# Tuning a nanobody's CDR3 against ErpA

The starting nanobody sits on its target, the cyanobacterial iron-sulfur cluster insertion protein ErpA, mainly through CDR3. All structures and effects here are computed rather than measured, and each effect comes from comparing predicted interfaces.

Target sequence: MVQLSATALDEVTRLKSKPIYSDTNVLRIAVHESGCSGWSYQMSFEASAQPVDQIFDCGPIQVAVDPKSWPYLNGLTLDYTEDLMGGSFRFDNPNARQTCSCGHSFGL

Starting nanobody: QLQLVESGGGLVQAGGSMRLSCAASGTISDLLMGWHRQAPGKQRELVAKIDGDRPSYDDSVKGRFTISRDNTKNTVYLQMNSLKVEDTAVYYCAAGDAQYQLWLYWGQGTQVTVSS

Here is the predicted structure of the unmutated complex.
């Protein structure tokens, strides 16, 4: 299962209401081999999911996870935090042993 | 609505070179720009991205591919050298939000086929 925190859902909903996101129905969350800890997160808004995706209904948006990424993202909570310098999405991933200081990379 | 149109794809011999172009319908100077690819039977994967003037690359293409941008022409390029058969894929131009590292706009893709 992949979940969005209340703050992350609010921010995704806010982004989705803007005209530049109007044609997107899906938030894809994926990982690929790269980054300072060996794996990096990727996010994209997309028009539709692929047939093989795992789909999670998170209210106003569906989250799609491809089969390659799924073993690394099962149990993820996407969070959103805001401070004086601006907001950022944070990946609360039970599969990660280490998270790089940037927050967008992790190790097993 | 930002529109992205890729060009420059086609058939190339292994070891050869090819340059892809991505023309944007509007200003790209503040956007994260990048190239992804999708090989048959695989998921779409990031190949290269450029944030401002700072490029980064997937390990499989480092030293062979170079991403660049011309903000005055609203165009992004991917120079591909020393091409391998495994580079065969549909290549997509993408634009996104640099703060969130979130891809928002996608082109229709251009086919690159590398023959042995």
């Amino acid at each position: 299962m992949v979940q969005l925190s209340a703050t992350a859902l609010d921010e995704v909903t806010r982004l989705k209401s803007k005209p530049i996101y109007s044609d997107t129905n899906v938030l894809r969350i994926a990982v690929h081999e790269s980054g300072c800890s060996g794996w990096s997160y990727q996010m994209s808004f997309e028009a539709s999911a692929q047939p093989v995706d795992q789909i999670f209904d998170c209210g106003p948006i569906q989250v799609a996870v491809d089969p390659k990424s799924w073993p690394y993202l099962n149990g993820l909570t996407l969070d959103y935090t805001e401070d004086l310098m601006g907001g950022s999405f944070r990946f609360d991933n039970p599969n990660a042993r280490q998270t790089c200081s940037c927050g967008h990379s992790f190790g097993l | 609505q930002l529109q992205l149109v890729e060009s420059g794809g086609g058939l190339v011999q292994a070891g050869g070179s090819m340059r892809l172009s991505c023309a944007a319908s509007g200003t790209i100077s503040d956007l994260l720009m990048g190239w992804h690819r999708q090989a048959p039977g695989k998921q779409r994967e990031l190949v290269a991205k450029i944030d401002g003037d700072r490029p980064s690359y997937d390990d499989s293409v480092k030293g062979r591919f170079t991403i660049s941008r011309d903000n005055t022409k609203n165009t992004v390029y991917l120079q591909m050298n020393s091409l391998k058969v495994e580079d065969t894929a549909v290549y997509y131009c993408a634009a996104g939000d640099a703060q969130y590292q979130l891809w928002l706009y996608w082109g229709q893709g251009t086919q690159v086929t590398v023959s042995s």

Numbering is sequential along each chain, with no antibody scheme applied. The binder's Trp103 pairs its backbone with ErpA's strand at Met43 and Phe45, and binder Leu102 lies against the same strand. Binder Tyr100 reaches between a target helix (Glu11, Leu15) and the target's Tyr80 and Phe89, while binder Leu104 and Tyr105 meet the ErpA loop carrying Ile20 and Tyr21. Framework Arg44 adds a salt bridge to target Glu46.

Each trial is made from, and compared with, the best design so far, called the reference.

## Trial 1: Leu104→His

This swap is predicted to strengthen binding. Histidine keeps leucine's packing against ErpA's Tyr21 and Phe45, reaches Lys18 and adds hydrogen bonding to Tyr21, so a polar ring seems to suit this loop edge. Binder Glu45 also gains a salt bridge to target Lys68. The variant becomes the reference.

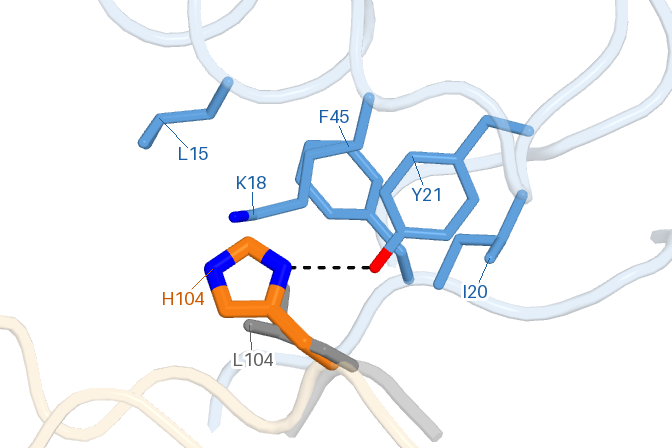
Leu104→His near ErpA's Lys18, Tyr21 and Phe45, with the old side chain gray, the new one orange and target residues blue. Only one of the repeated predictions is pictured each time, with dashes for its possible hydrogen bonds; the description keeps to bonds found in a majority of the models.

## Trial 2: Leu102→Tyr

The predicted effect is strongly negative. Leucine lies along ErpA's Met43, Ser44 and Phe45, whereas the tyrosine variant cannot be placed reliably. The larger, rigid ring may not fit against the strand.

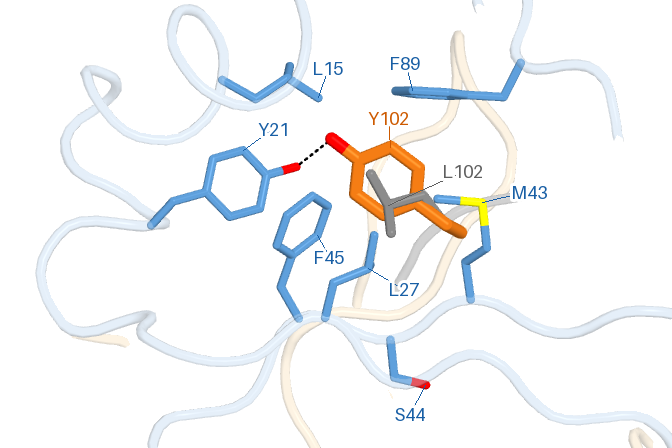
Leu102→Tyr with ErpA's Leu15, Met43, Ser44 and Phe45.

## Trial 3: Tyr100→Val

The modelled interface deteriorates sharply. Tyrosine hydrogen-bonds to ErpA's Glu11 and Tyr80 and nestles against Leu15, Ser88 and Phe89. Valine gives no dependable pose to inspect, but a short, nonpolar side chain presumably cannot do both jobs.

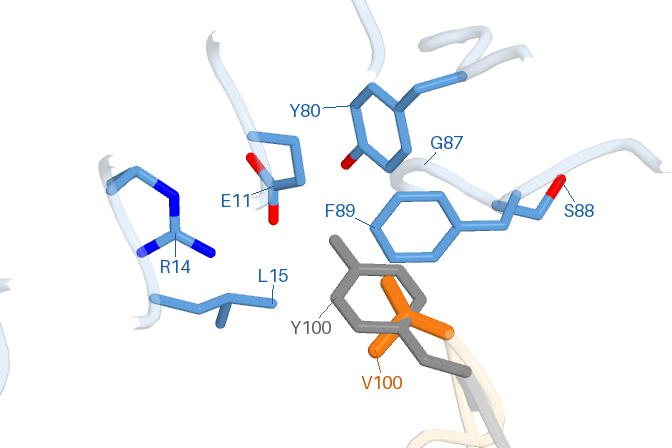
Tyr100→Val among ErpA's Glu11, Leu15, Tyr80 and Phe89.

## Trial 4: Tyr100→Leu

Leucine is also predicted to be very damaging, and the binder's placement is again uncertain. It reaches further than valine but still cannot hydrogen-bond to the target's Glu11 or Tyr80, suggesting that hydrophobic bulk is not enough.

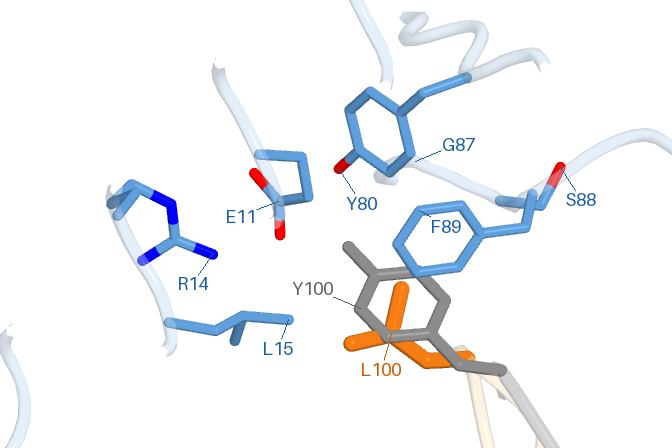
Tyr100→Leu beside ErpA's Glu11, Leu15, Tyr80 and Phe89.

## Trial 5: Leu102→Tyr + Tyr105→Glu

Together these are predicted to weaken binding greatly. In the reference, Leu102 contacts ErpA's strand and Tyr105 its Ile20; the variant has no trustworthy pose. Tyr102 alone is enough for a large loss, so the glutamate's own effect stays unknown.

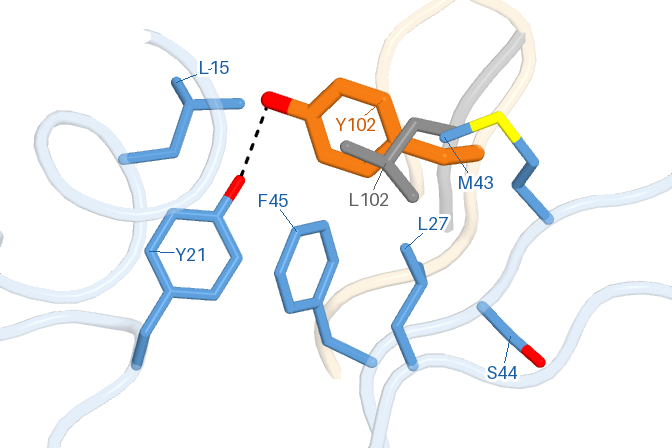
The Leu102→Tyr swap near ErpA's Leu27, Met43 and Phe45.

## Trial 6: Tyr57→Leu

This swap is predicted to be tolerated, with no real change. The CDR2 tyrosine only grazes ErpA's Ser34, and leucine makes no lasting contact, so little seems to be at stake. The reference keeps Tyr57.

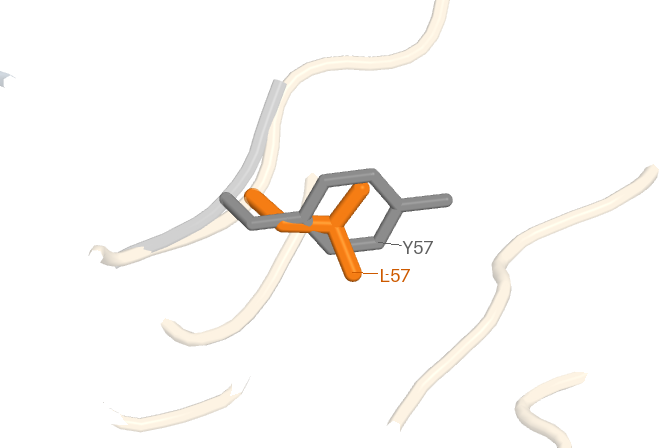
Tyr57→Leu, with no target residue near enough to be drawn.

## Trial 7: Gln101→Asn + His104→Leu

The pair has a strongly negative predicted effect. In the reference, binder Gln101 touches ErpA's own His104, and the binder's His104 bonds to target Tyr21. The variant cannot be positioned with confidence. Since the starting design docks with Leu104, the shorter Asn101 is a plausible contributor, though it is not tested alone.

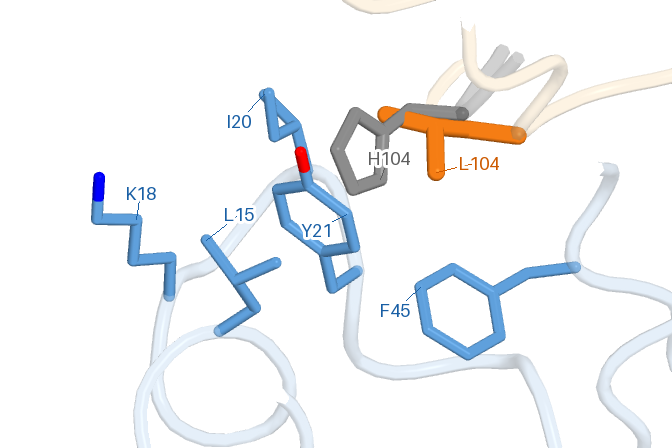
The His104→Leu swap beside ErpA's Lys18, Tyr21 and Phe45.

## Trial 8: Trp103→Phe

The modelled interface improves. Phenylalanine preserves the backbone pairing with ErpA's Met43 and Phe45 and rests against Gln42, to which tryptophan donates a hydrogen bond. The binder's Lys49 and Gln101 backbone now bond to that glutamine, perhaps because the smaller ring leaves room. Binder His104 and Tyr105 lose packing against target Lys18 and Ile20 respectively, but Phe103 is carried forward.

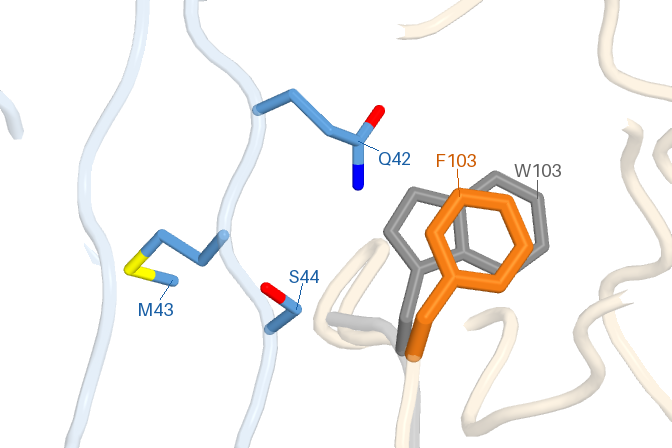
Trp103→Phe against ErpA's Gln42, Met43 and Ser44.

## Trial 9: Tyr105→Leu

This swap is predicted to be advantageous. By now the tyrosine only brushes ErpA's Ile20, and leucine has no persistent target contact, so the contacts do not explain the gain. Leu105 joins the reference.

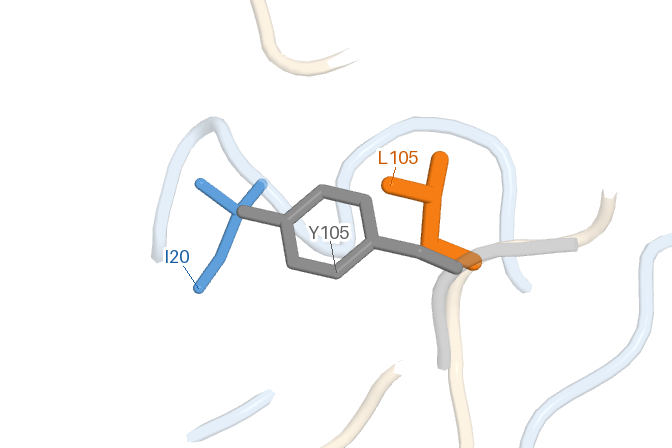
Tyr105→Leu near ErpA's Ile20.

## Trial 10: Tyr100→Arg

Arginine is predicted to weaken binding. It forms a salt bridge with ErpA's Glu11, keeps the hydrogen bond to Tyr80 and still lies against Leu15 and Phe89. However, it loses packing against Tyr80 and brings its charge close to the target's Arg14, which may outweigh the salt bridge.

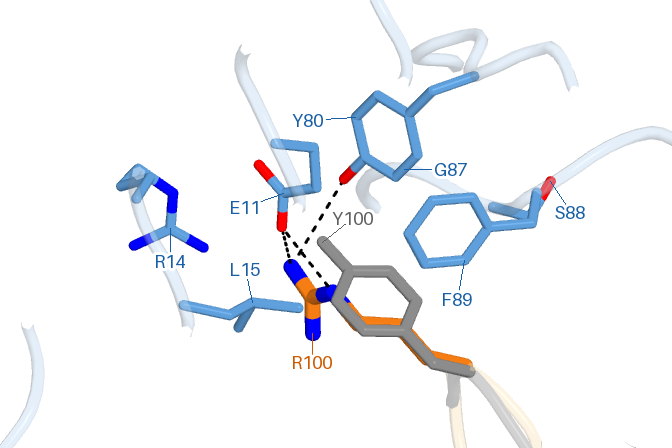
Tyr100→Arg with ErpA's Glu11, Arg14, Tyr80 and Phe89.

## Trial 11: Phe103→Ser + His104→Ile

The modelled interface deteriorates badly, leaving no reliable pose. Serine removes the ring covering ErpA's Gln42 and Ser44, while isoleucine puts a branched side chain where histidine meets the target's Ile20, Tyr21 and Phe45. Either swap, or both, could be responsible.

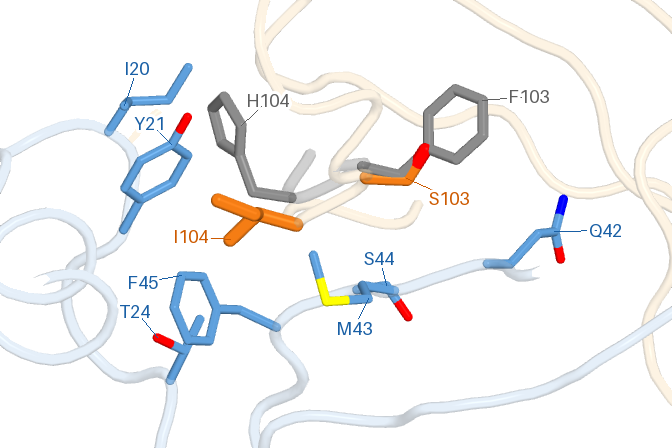
Phe103→Ser + His104→Ile near ErpA's Tyr21, Gln42, Ser44 and Phe45.

## Trial 12: Gln99→Tyr + His104→Leu

The predicted effect is positive. Tyr99 keeps the hydrogen bond to the backbone of ErpA's Gly87 and also packs against it, as a flat ring can on a glycine. Leu104 trades the target's Ile20 for Leu15 and Lys16 while holding Tyr21 and Phe45.

Elsewhere, binder Leu2 gains backbone pairing and packing with target Ile20, and the binder's Gly96 backbone bonds to target Tyr21, though Gln101 leaves ErpA's His104. Neither swap can take sole credit, and both enter the reference.

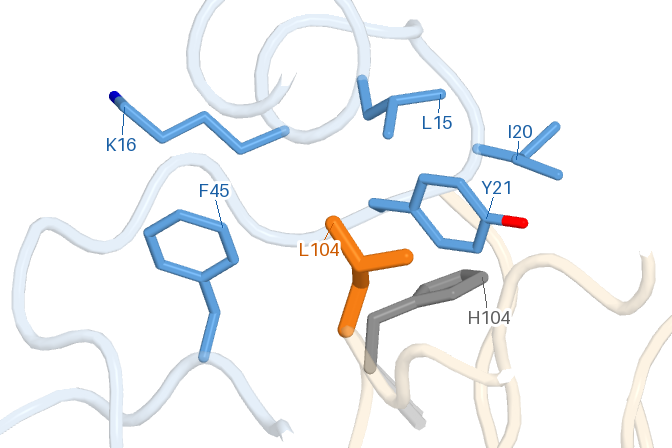
The His104→Leu swap among ErpA's Leu15, Lys16, Tyr21 and Phe45.

## Trial 13: Tyr100→Ile

Isoleucine is predicted to be highly damaging. It still contacts ErpA's Leu15, Tyr80 and Phe89, but the hydrogen bonds to Glu11 and Tyr80 disappear. The pose shifts, making new contacts around the target's Ile20 loop while breaking others, including the salt bridge from binder Arg44 to target Glu46. Tyrosine's polar tip may help hold the whole binder in register.

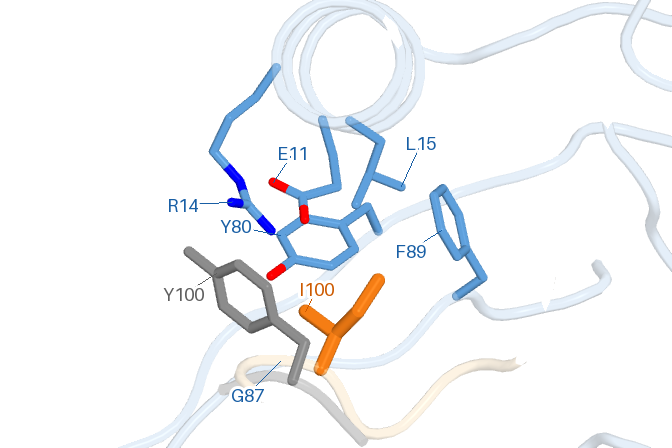
Tyr100→Ile near ErpA's Glu11, Leu15, Tyr80 and Phe89, with the old binder laid onto the new pose.

## Trial 14: Asp97→Leu

Predicted binding falls steeply. Leucine touches ErpA's Lys18, but the backbones of binder residues 96 and 97 no longer bond to target Tyr21. Binder Leu2 also loses its pairing with target Ile20, and Leu104 its contact with target Leu15. Aspartate probably supports the CDR3 shape behind those contacts.

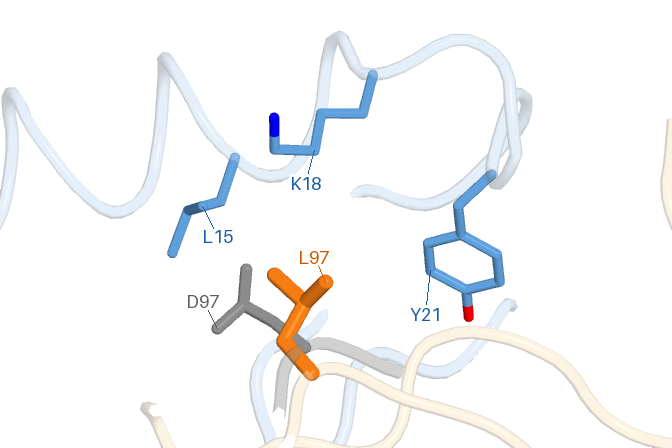
Asp97→Leu beside ErpA's Leu15, Lys18 and Tyr21.

## Trial 15: Tyr100→Arg

On the current reference, the predicted effect is about neutral. Arginine again pairs with ErpA's Glu11, bonds to Tyr80 and sits near Arg14, but now it also retains packing against Tyr80, which may explain the difference from trial 10. Binder Asp97 gains contact with target Leu15, while Tyr99 loses its bond to target Gly87. The reference keeps Tyr100.

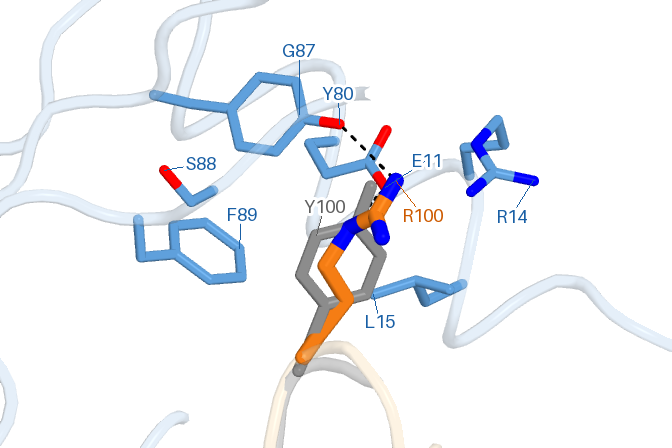
Tyr100→Arg among ErpA's Glu11, Arg14, Leu15 and Tyr80.

## Trial 16: Leu31→Met + Leu104→Arg

This combination is predicted to weaken binding severely. Arg104 keeps ErpA's Tyr21 and Phe45 but loses Leu15 and Lys16, possibly because its charge is unwelcome near the lysine. In CDR1, Met31 gives up leucine's faint contact with the target's Ile20 and Tyr21, and binder Leu2 and Gly96 release that loop too. The two swaps' effects cannot be separated.

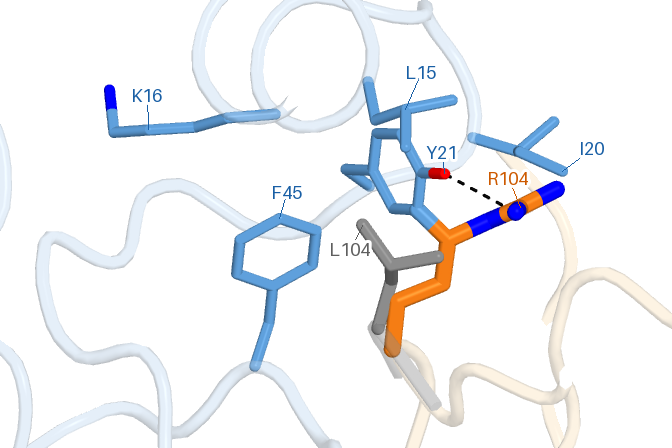
The Leu104→Arg swap with ErpA's Leu15, Lys16, Tyr21 and Phe45.

## Trial 17: Leu102→Met + Leu104→Asn

The modelled interface deteriorates greatly. Both positions lose ErpA's Leu15; Met102 also loses target Ser44, and Asn104 target Lys16. Asparagine bonds to the backbone of target Ile20, but binder Leu2 and Gly96 let go of that loop. Thinner hydrophobic packing is a likely cause, although neither swap is isolated.

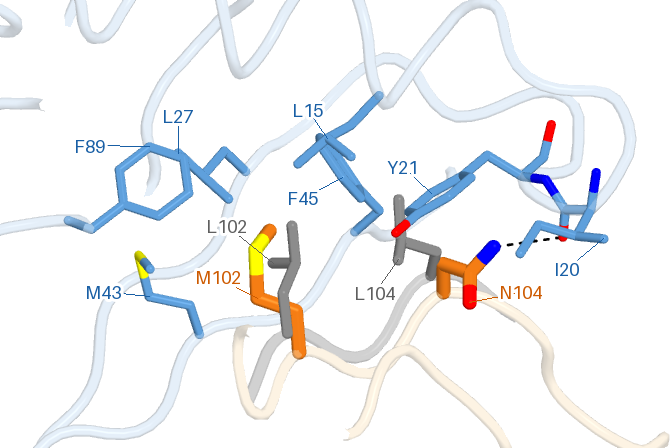
Leu102→Met + Leu104→Asn near ErpA's Leu15, Ile20, Met43 and Phe45.

## The resulting design: Gln99→Tyr + Trp103→Phe + Tyr105→Leu

The best variant is the one from trial 12, whose interface is confidently modelled and predicted to be far better than the starting one. Position 104 passes through histidine and returns to leucine.

Final nanobody: QLQLVESGGGLVQAGGSMRLSCAASGTISDLLMGWHRQAPGKQRELVAKIDGDRPSYDDSVKGRFTISRDNTKNTVYLQMNSLKVEDTAVYYCAAGDAYYQLFLLWGQGTQVTVSS

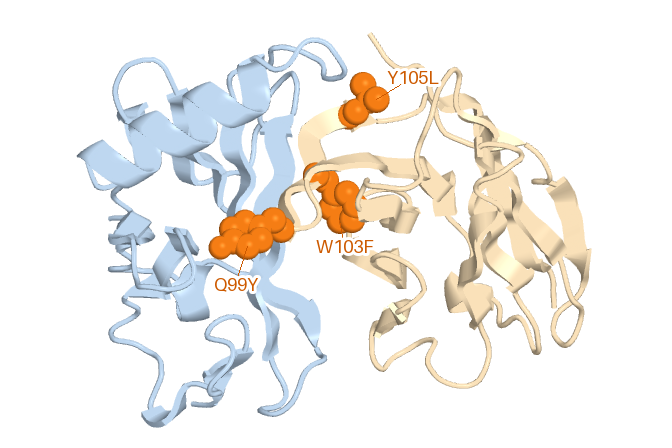
The final complex, with ErpA pale blue, the binder pale orange and side chains that differ from the start as orange spheres.

## What ErpA wants from a binder

The predictions favor a CDR3 that pairs its backbone with ErpA's strand at Met43 and Phe45. Along that strand they prefer leucine to tyrosine at binder position 102, and phenylalanine to tryptophan at 103.

At binder position 100 they favor a long side chain that packs against the target's Leu15 and Phe89 and offers a polar tip to its Glu11 and Tyr80. Tyrosine is the most dependable choice, and arginine matches it in only one background. Valine, leucine and isoleucine are the ones to avoid.

Binder position 104 covers the target's Tyr21 and Phe45, and its preference may depend on context. Histidine is favored in the starting design, while leucine is favored later in combination with Tyr99. Isoleucine, arginine and asparagine appear there only in pairs that fare poorly.

The predictions also favor keeping binder Asp97, which seems to support the backbone bonds to ErpA's Ile20 and Tyr21. Variants that lose those bonds have much weaker predicted binding. Leucine is preferred to tyrosine at binder position 105, even without a steady target contact.